The target is a gamma-butyrobetaine hydroxylase-like N-terminal domain-containing protein from a Planctomycetota bacterium.

Target sequence: MIEPVRMTQPSPELLLLTWKDGMESLHRGCELRRKCPCAGCIDEFTGAPILDPSTVPDDIQIRKIEVVGRYALRFLFSDGHDTGLFTFKFLRELAVKAQGQD

Starting nanobody, numbered sequentially rather than by an antibody scheme: QVQLQESGGGLVQAGGSLRLSCAASGNISGAPDYGWYRQAPGKEREFVASIFRNGRTYYADSVKGRFTISRDNAKNTVYLQMNSLKPEDTAVYYCAVWWIDLGEGGKWYEYWGQGTQVTVSS

Backbone model:
């Protein structure tokens, strides 16, 4: 399993991860917020979105980052939302998908 | 360890320019980036600009187009060129670097200079 080794923010709207295999992934706060996996944002039984992504501003900031165990991050966004658990596996999947689109 | 020392602050009239310097010592080659932050009296510290070892730069919207961050690797120094200064730019300016080492369960590394005062009079 490829895990991240380092994290920082180039700006409050961005998250930069460095992965064990040398990959770097740049994640926008708005992307993370729109894809928040918590039960308030995604129906846990159907997988359908509850959150309307158009309500998330493009410049939303990541105000705080918490490392949860050895497997996930939790973010406090500038809209006050902090209930999502972003596993390293999920973040890696987002990063790989984004590089395939570029 | 990284040690950071700011200089170049002072009093300047609105519309003027200042160039801040951040001299770095210790294991600077290991740090991922260096950033400038500022704190006005009674306000929270806010991001101003950052420059990464690969040369990428990032700016807060409030300074974009007026401030330029750069680095001189031979001198281990990061600069902030501040043009078209406004009274709202008045603050203590800090050079800093931080990151989280996730390979050891989320250890935080954070280094700050002592700050340099910038005062912009109208």
């Amino acid at each position: 399993m490829i895990e991240p080794v380092r994290m920082t923010q180039p700006s409050p709207e961005l998250l930069l991860l460095t992965w064990k295999d040398g990959m770097e992934s740049l994640h926008r706060g708005c992307e993370l917020r729109r894809k928040c996996p918590c039960a308030g944002c995604i129906d846990e039984f159907t997988g359908a979105p509850i959150l309307d992504p158009s309500t998330v501003p493009d410049d939303i900031q990541i105000r705080k980052i918490e490392v949860v165990g050895r497997y996930a991050l939790r973010f406090l966004f500038s809209d006050g939302h902090d209930t999502g658990l972003f596993t390293f596996k999920f973040l890696r999947e987002l990063a790989v998908k984004a590089q395939g689109q570029d | 360890q990284v040690q950071l020392q700011e200089s170049g602050g002072g009093l300047v009239q609105a519309g003027g320019s200042l160039r801040l310097s951040c001299a770095a010592s210790g294991n600077i080659s290991g740090a991922p980036d260096y950033g400038w932050y500022r704190q006005a009296p009674g306000k929270e510290r806010e991001f101003v600009a950052s420059i990464f070892r690969n040369g990428r730069t990032y700016y807060a919207d409030s300074v974009k187009g007026r401030f330029t961050i750069s680095r001189d690797n031979a001198k281990n120094t990061v600069y902030l060129q501040m043009n078209s200064l406004k009274p709202e730019d008045t603050a203590v300016y800090y050079c800093a670097v931080w990151w989280i080492d996730l390979g050891e369960g989320g250890k935080w590394y954070e280094y700050w200079g002592q700050g340099t005062q910038v005062t912009v009079s109208s």

All structures and binding outcomes here are computed predictions, not measurements.

In the starting binder, the first reference, W99 of CDR3 rests against target R6. Is W99V expected to increase affinity?

No; a large decrease is expected. The variant has no reliably modelled pose. A flat aromatic ring suits arginine's positively charged group, and valine probably cannot replace that interaction.

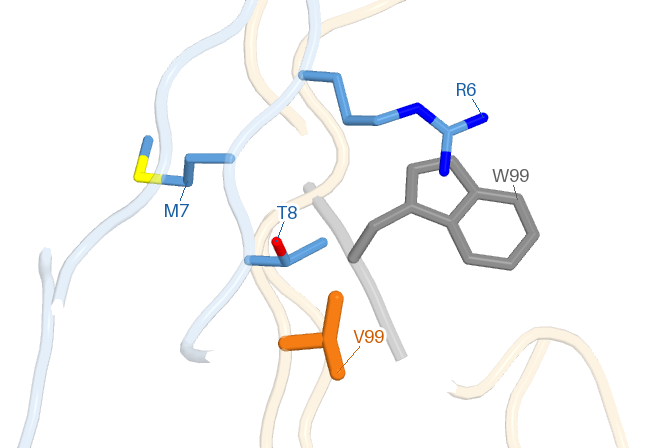
W99V beside target R6, M7 and T8, with the old side chain gray, the new one orange and target residues blue. These views use one predicted model apiece and draw its polar contacts as dashes; the text counts only contacts that most of the models share.

Binder W98, also in CDR3, lies against target T8 and Q9, and its backbone hydrogen-bonds to T8. Compared with the reference, does W98S improve predicted binding?

No, predicted binding declines sharply, and no convincing complex emerges. Serine still offers the backbone groups, so the missing side-chain packing is a likely contributor.

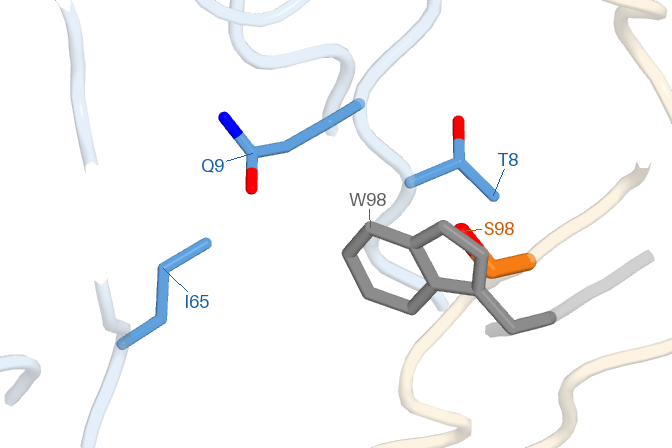
W98S with target T8, Q9 and I65.

G105 in the binder's CDR3 only grazes target V67 and R70. Before G105N goes on an order sheet, is it predicted to hurt binding?

Yes, modelled binding suffers, even though asparagine adds a hydrogen bond to target R70. The loop may need glycine's backbone freedom more than it needs that bond.

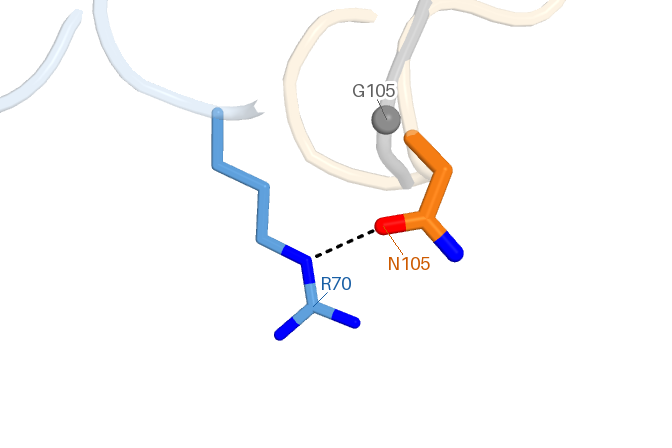
G105N with target R70.

Binder L102 in CDR3 nestles among target P4, V5, R6, M7, V67 and F88, sharing a backbone hydrogen bond with V5. True or false: the L102M variant and the reference are predicted to bind about equally?

False; the variant is predicted to bind worse. Methionine keeps all the same partners, so the contacts do not explain the decline. Its longer, more flexible chain may cost more to hold still.

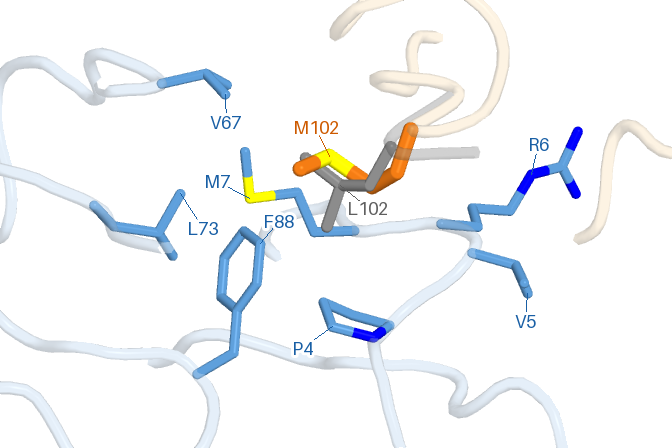
L102M among target P4, V5, R6, M7, V67 and F88.

D33 in the binder's CDR1 makes only glancing contact with target T8. Is D33V expected to increase affinity?

Yes, an increase is expected, and this variant becomes the reference. Valine sits against target P10. Binder S50 also gains packing on P10, while binder F52 trades target T8 for L26. A nonpolar side chain probably suits the proline ring better than a charged group that prefers water.

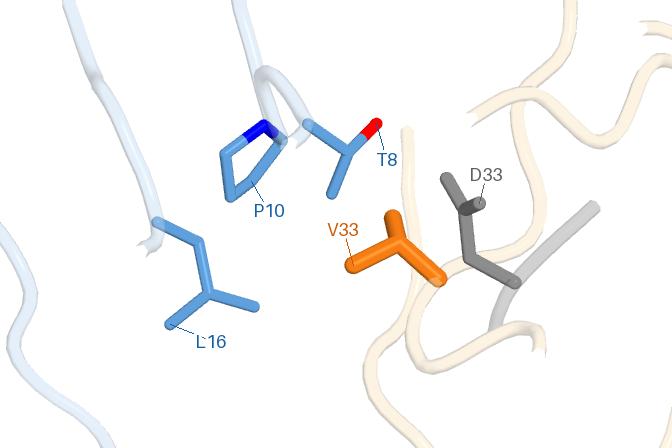
D33V with target T8, P10 and L16.

In this reference, binder L102 touches target P4 through M7 and V67, with its backbone bonded to V5. Does the L102Y version show better computed binding?

No, computed binding falls steeply. The variant cannot be placed on the target with confidence, so its contacts are unknown. Tyrosine's rigid ring and polar tip may fit this largely nonpolar patch poorly.

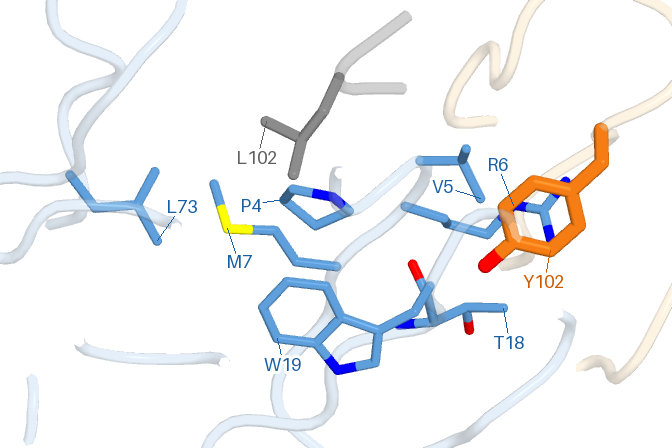
L102Y superimposed on the reference pose, near target P4, V5, R6, M7, T18 and W19.

Binder W99 still leans on target R6. Before ordering W99Q, should one expect it to hurt binding?

Yes, predicted binding suffers badly. Glutamine remains against R6, which suggests that reaching the arginine is not enough and that an aromatic face matters.

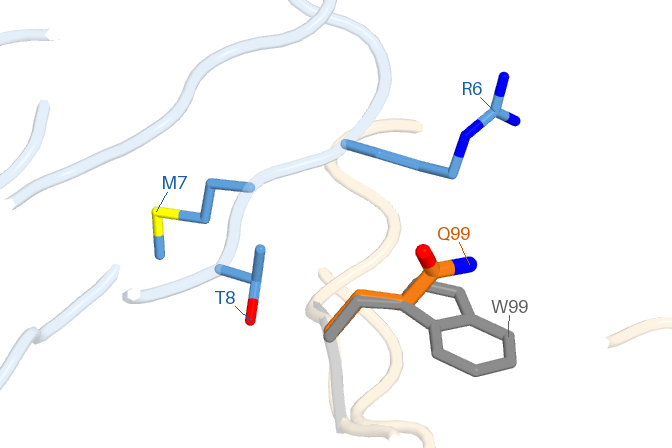
W99Q with target R6, M7 and T8.

L102W puts tryptophan where the binder's leucine meets target P4 through M7 and V67. The claim is that variant and reference have about equal predicted affinity. True or false?

False; the variant's predicted affinity is lower. Tryptophan keeps those contacts and the backbone bond and adds target F88, while target R6 gains packing from binder P32 and a salt bridge with binder D101. However, binder F47 and S50 lose packing on target P10, and binder F52 loses target L26. The bulky ring may shift the binder at the expense of that patch.

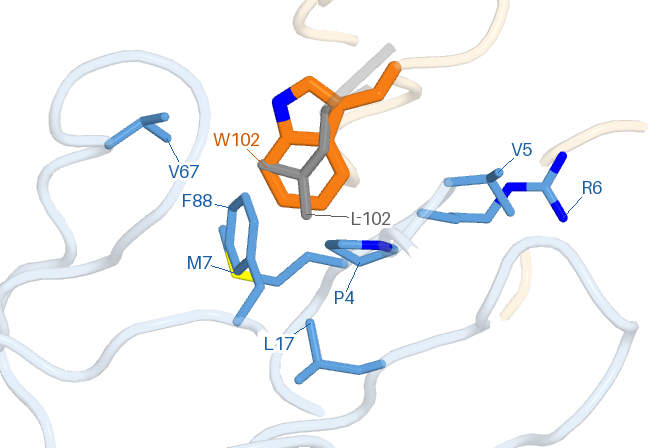
L102W among target P4, V5, R6, M7, V67 and F88.

The ring of binder W98 covers target T8 and Q9. Is W98L expected to raise affinity?

No; a decrease is expected. Leucine retains the backbone bond to T8 but packs against neither residue, so hydrophobic character alone seems insufficient. A new hydrogen bond from binder G30's backbone to target R6 and contact between binder Y58 and target L26 apparently do not compensate.

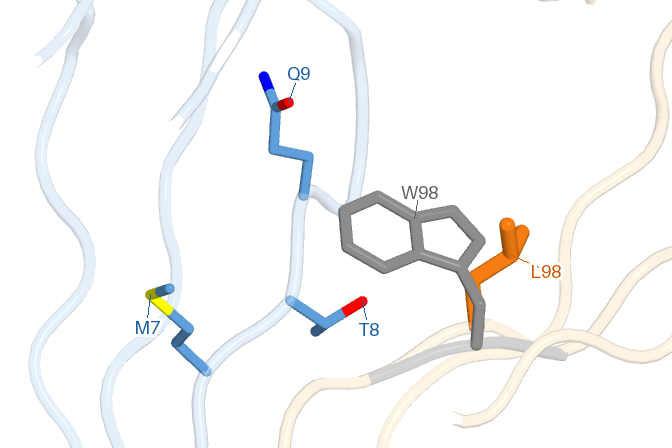
W98L with target M7, T8 and Q9.

F52 in the binder's CDR2 contacts target P10, L16 and L26. Set against the reference, does F52L improve modelled binding?

Yes, modelled binding improves, and F52L joins D33V in the reference. Leucine keeps P10 and L16 but gives up L26, and binder P32 now meets target R6. A smaller nonpolar side chain may let the neighboring loops settle more comfortably.

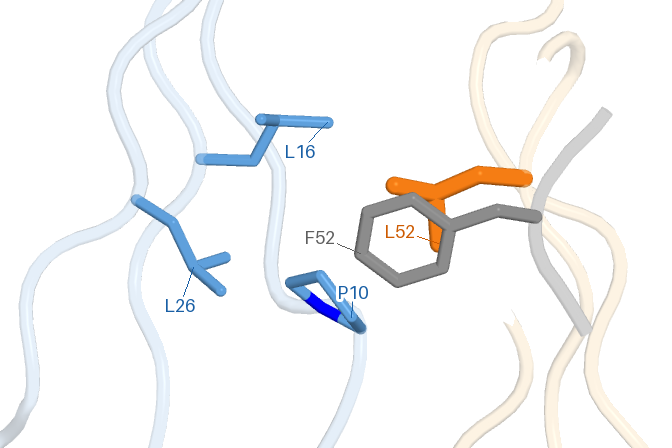
F52L with target P10, L16 and L26.

Binder W108 in CDR3 has no consistent contact with the target. If W108L is ordered, is binding expected to suffer?

No, it is actually predicted to help, and the replacement is carried into the reference. Leucine makes no lasting contact either. Binder P32 loses target R6 and T8, and one like-charge pairing, binder R53 near target R6, gives way to another, binder D61 near target D59. These shifts offer no clear explanation, though an indirect effect on CDR3's shape is possible.

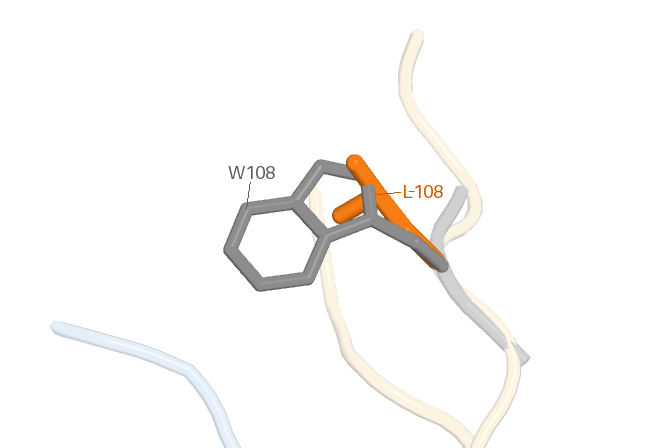
W108L, with no target residue near enough to draw.

Binder I100 in CDR3 lies against target M7, and their backbones share a hydrogen bond. True or false: I100Q leaves predicted binding about level with the reference?

False; predicted binding is weaker. Both interactions with M7 persist. Binder P32 regains target T8, and target R6 gains a salt bridge with binder D101 but also the nearby like charge of binder R53. The contacts give a mixed picture, but a polar amide is plausibly a poorer neighbor for methionine than isoleucine is.

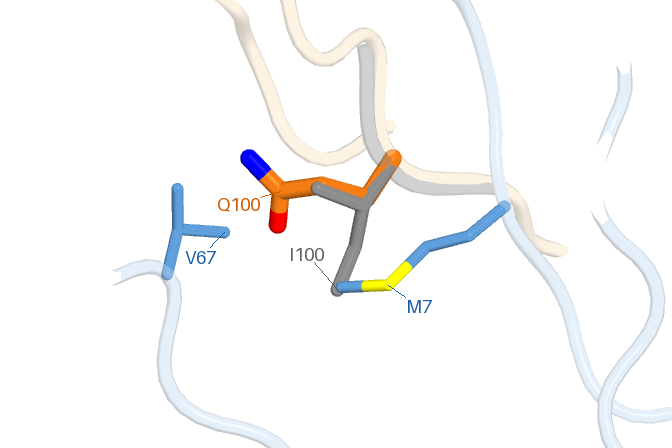
I100Q with target M7 and V67.

W98G removes the binder side chain that spans target T8 and Q9. Is affinity expected to increase?

No; it is expected to decrease. The backbone bond to T8 survives, but the ring's packing is gone, which is the likely cause. Elsewhere, binder P32 picks up target R6 and T8, binder R53 nears target R6, and binder D61 parts from target D59. The contacts do not explain why serine's penalty is larger, and the two variants come from different references.

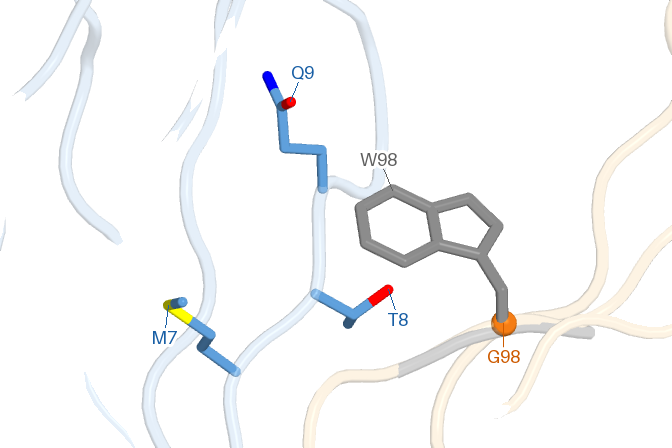
W98G with target M7, T8 and Q9.

W99F changes the binder tryptophan that faces target R6. Compared with the reference, is predicted binding improved?

No, predicted binding is on a par, and the reference keeps W99. Phenylalanine also rests on R6. Taken with valine and glutamine, this suggests that the position needs an aromatic ring, perhaps for a cation–π interaction, and that a single ring suffices.

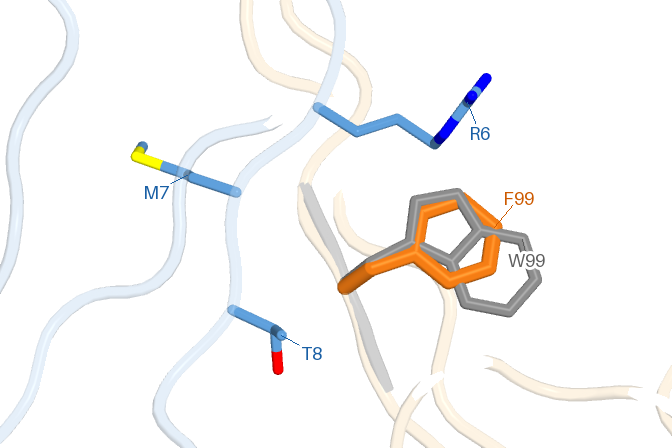
W99F with target R6, M7 and T8.

Binder L102 occupies the patch formed by target P4 through M7 and V67. Before L102K goes on the order sheet, does the prediction say it hurts?

Yes, predicted binding suffers greatly, and no dependable pose is found. Lysine probably pays for bringing a charge into mostly nonpolar surroundings, close to the positive target R6.

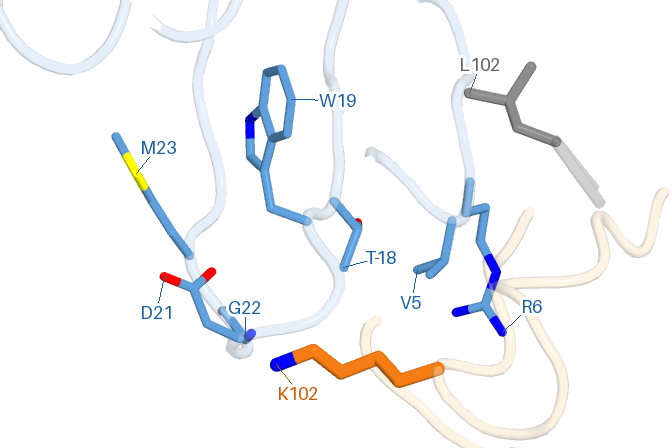
L102K overlaid on the reference pose, near target V5, R6, T18, W19 and D21.

L102A trims the same binder leucine, which touches target P4 through M7 and V67, to a methyl group. True or false: variant and reference are expected to bind about equally?

True, about equally in the prediction, and the reference retains L102. Alanine keeps only the packing and backbone bond with V5. Binder I100 gains target I65, binder P32 gains target T8, and binder D61 moves away from target D59. These adjustments may offset the loss, or the backbone bond and an uncrowded fit may matter more than filling the patch.

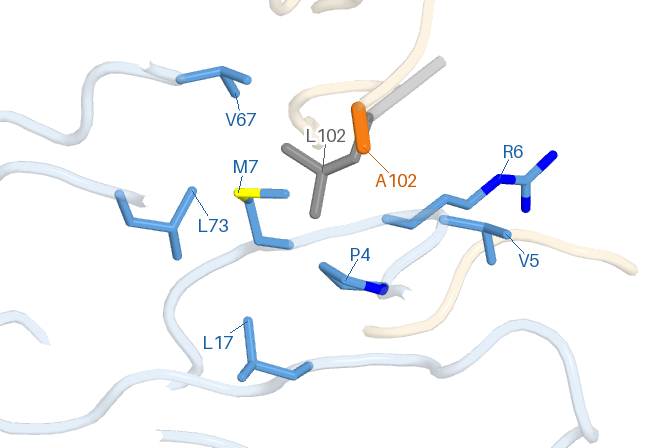
L102A among target P4, V5, R6, M7 and V67.

W98H puts a smaller, more polar ring where the binder's tryptophan meets target T8 and Q9. Is an increase in affinity expected?

No; a decrease is expected. Histidine keeps the backbone bond and adds another hydrogen bond to T8, but loses the packing on T8 and Q9. Binder P32 gains target R6 and T8, and binder Y58 gains target L26. Tryptophan's broad surface appears to be worth more than these additions.

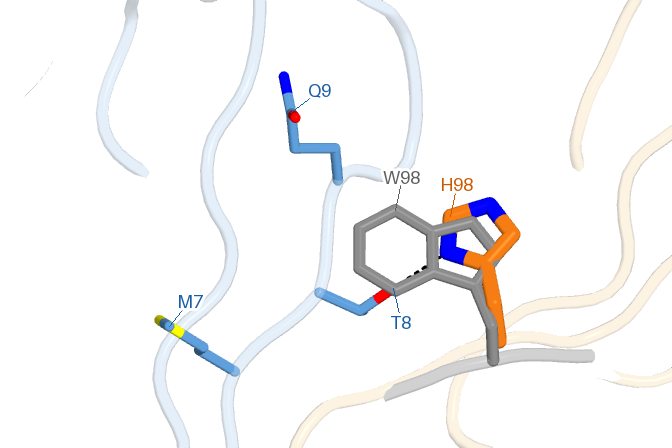
W98H with target M7, T8 and Q9.

The best design overall carries D33V, F52L and W108L. It is predicted to bind far better than the starting nanobody, and its interface is modelled with confidence.

Final sequence: QVQLQESGGGLVQAGGSLRLSCAASGNISGAPVYGWYRQAPGKEREFVASILRNGRTYYADSVKGRFTISRDNAKNTVYLQMNSLKPEDTAVYYCAVWWIDLGEGGKLYEYWGQGTQVTVSS

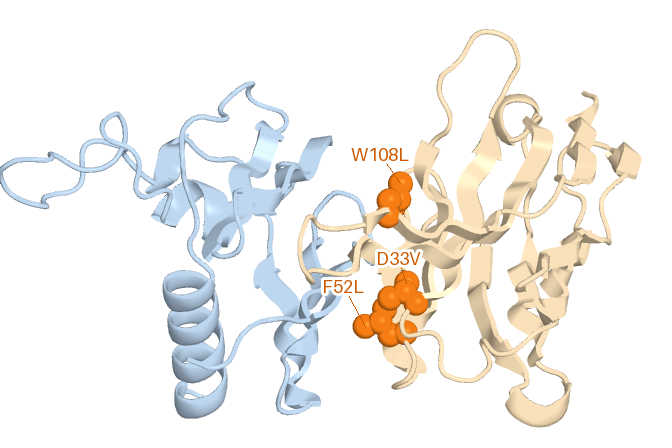
The final complex, with the target pale blue, the binder pale orange and the side chains from D33V, F52L and W108L as orange spheres.

For this target, the predictions favor a CDR3 whose backbone hydrogen-bonds along the target strand, with binder positions 98, 100 and 102 meeting target T8, M7 and V5. They favor tryptophan at 98, an aromatic ring at 99 against target R6, isoleucine over glutamine at 100, and leucine or alanine at 102. Further along the loop, glycine is preferred to asparagine at 105, and leucine to tryptophan at 108.

The other anchor is target P10, surrounded in the final model by binder V33, F47, S50, L52 and Y58, with S50 hydrogen-bonded to its backbone. Modest nonpolar side chains are favored at 33 and 52. Binder R53 also forms a salt bridge with target E24, though no variant tests its value.

The predictions argue against removing the aromatic ring at binder position 99, shrinking 98, or putting a long, bulky or charged side chain at 102. They also caution against judging a replacement by the contacts it adds, since new hydrogen bonds and salt bridges repeatedly accompany weaker predicted binding.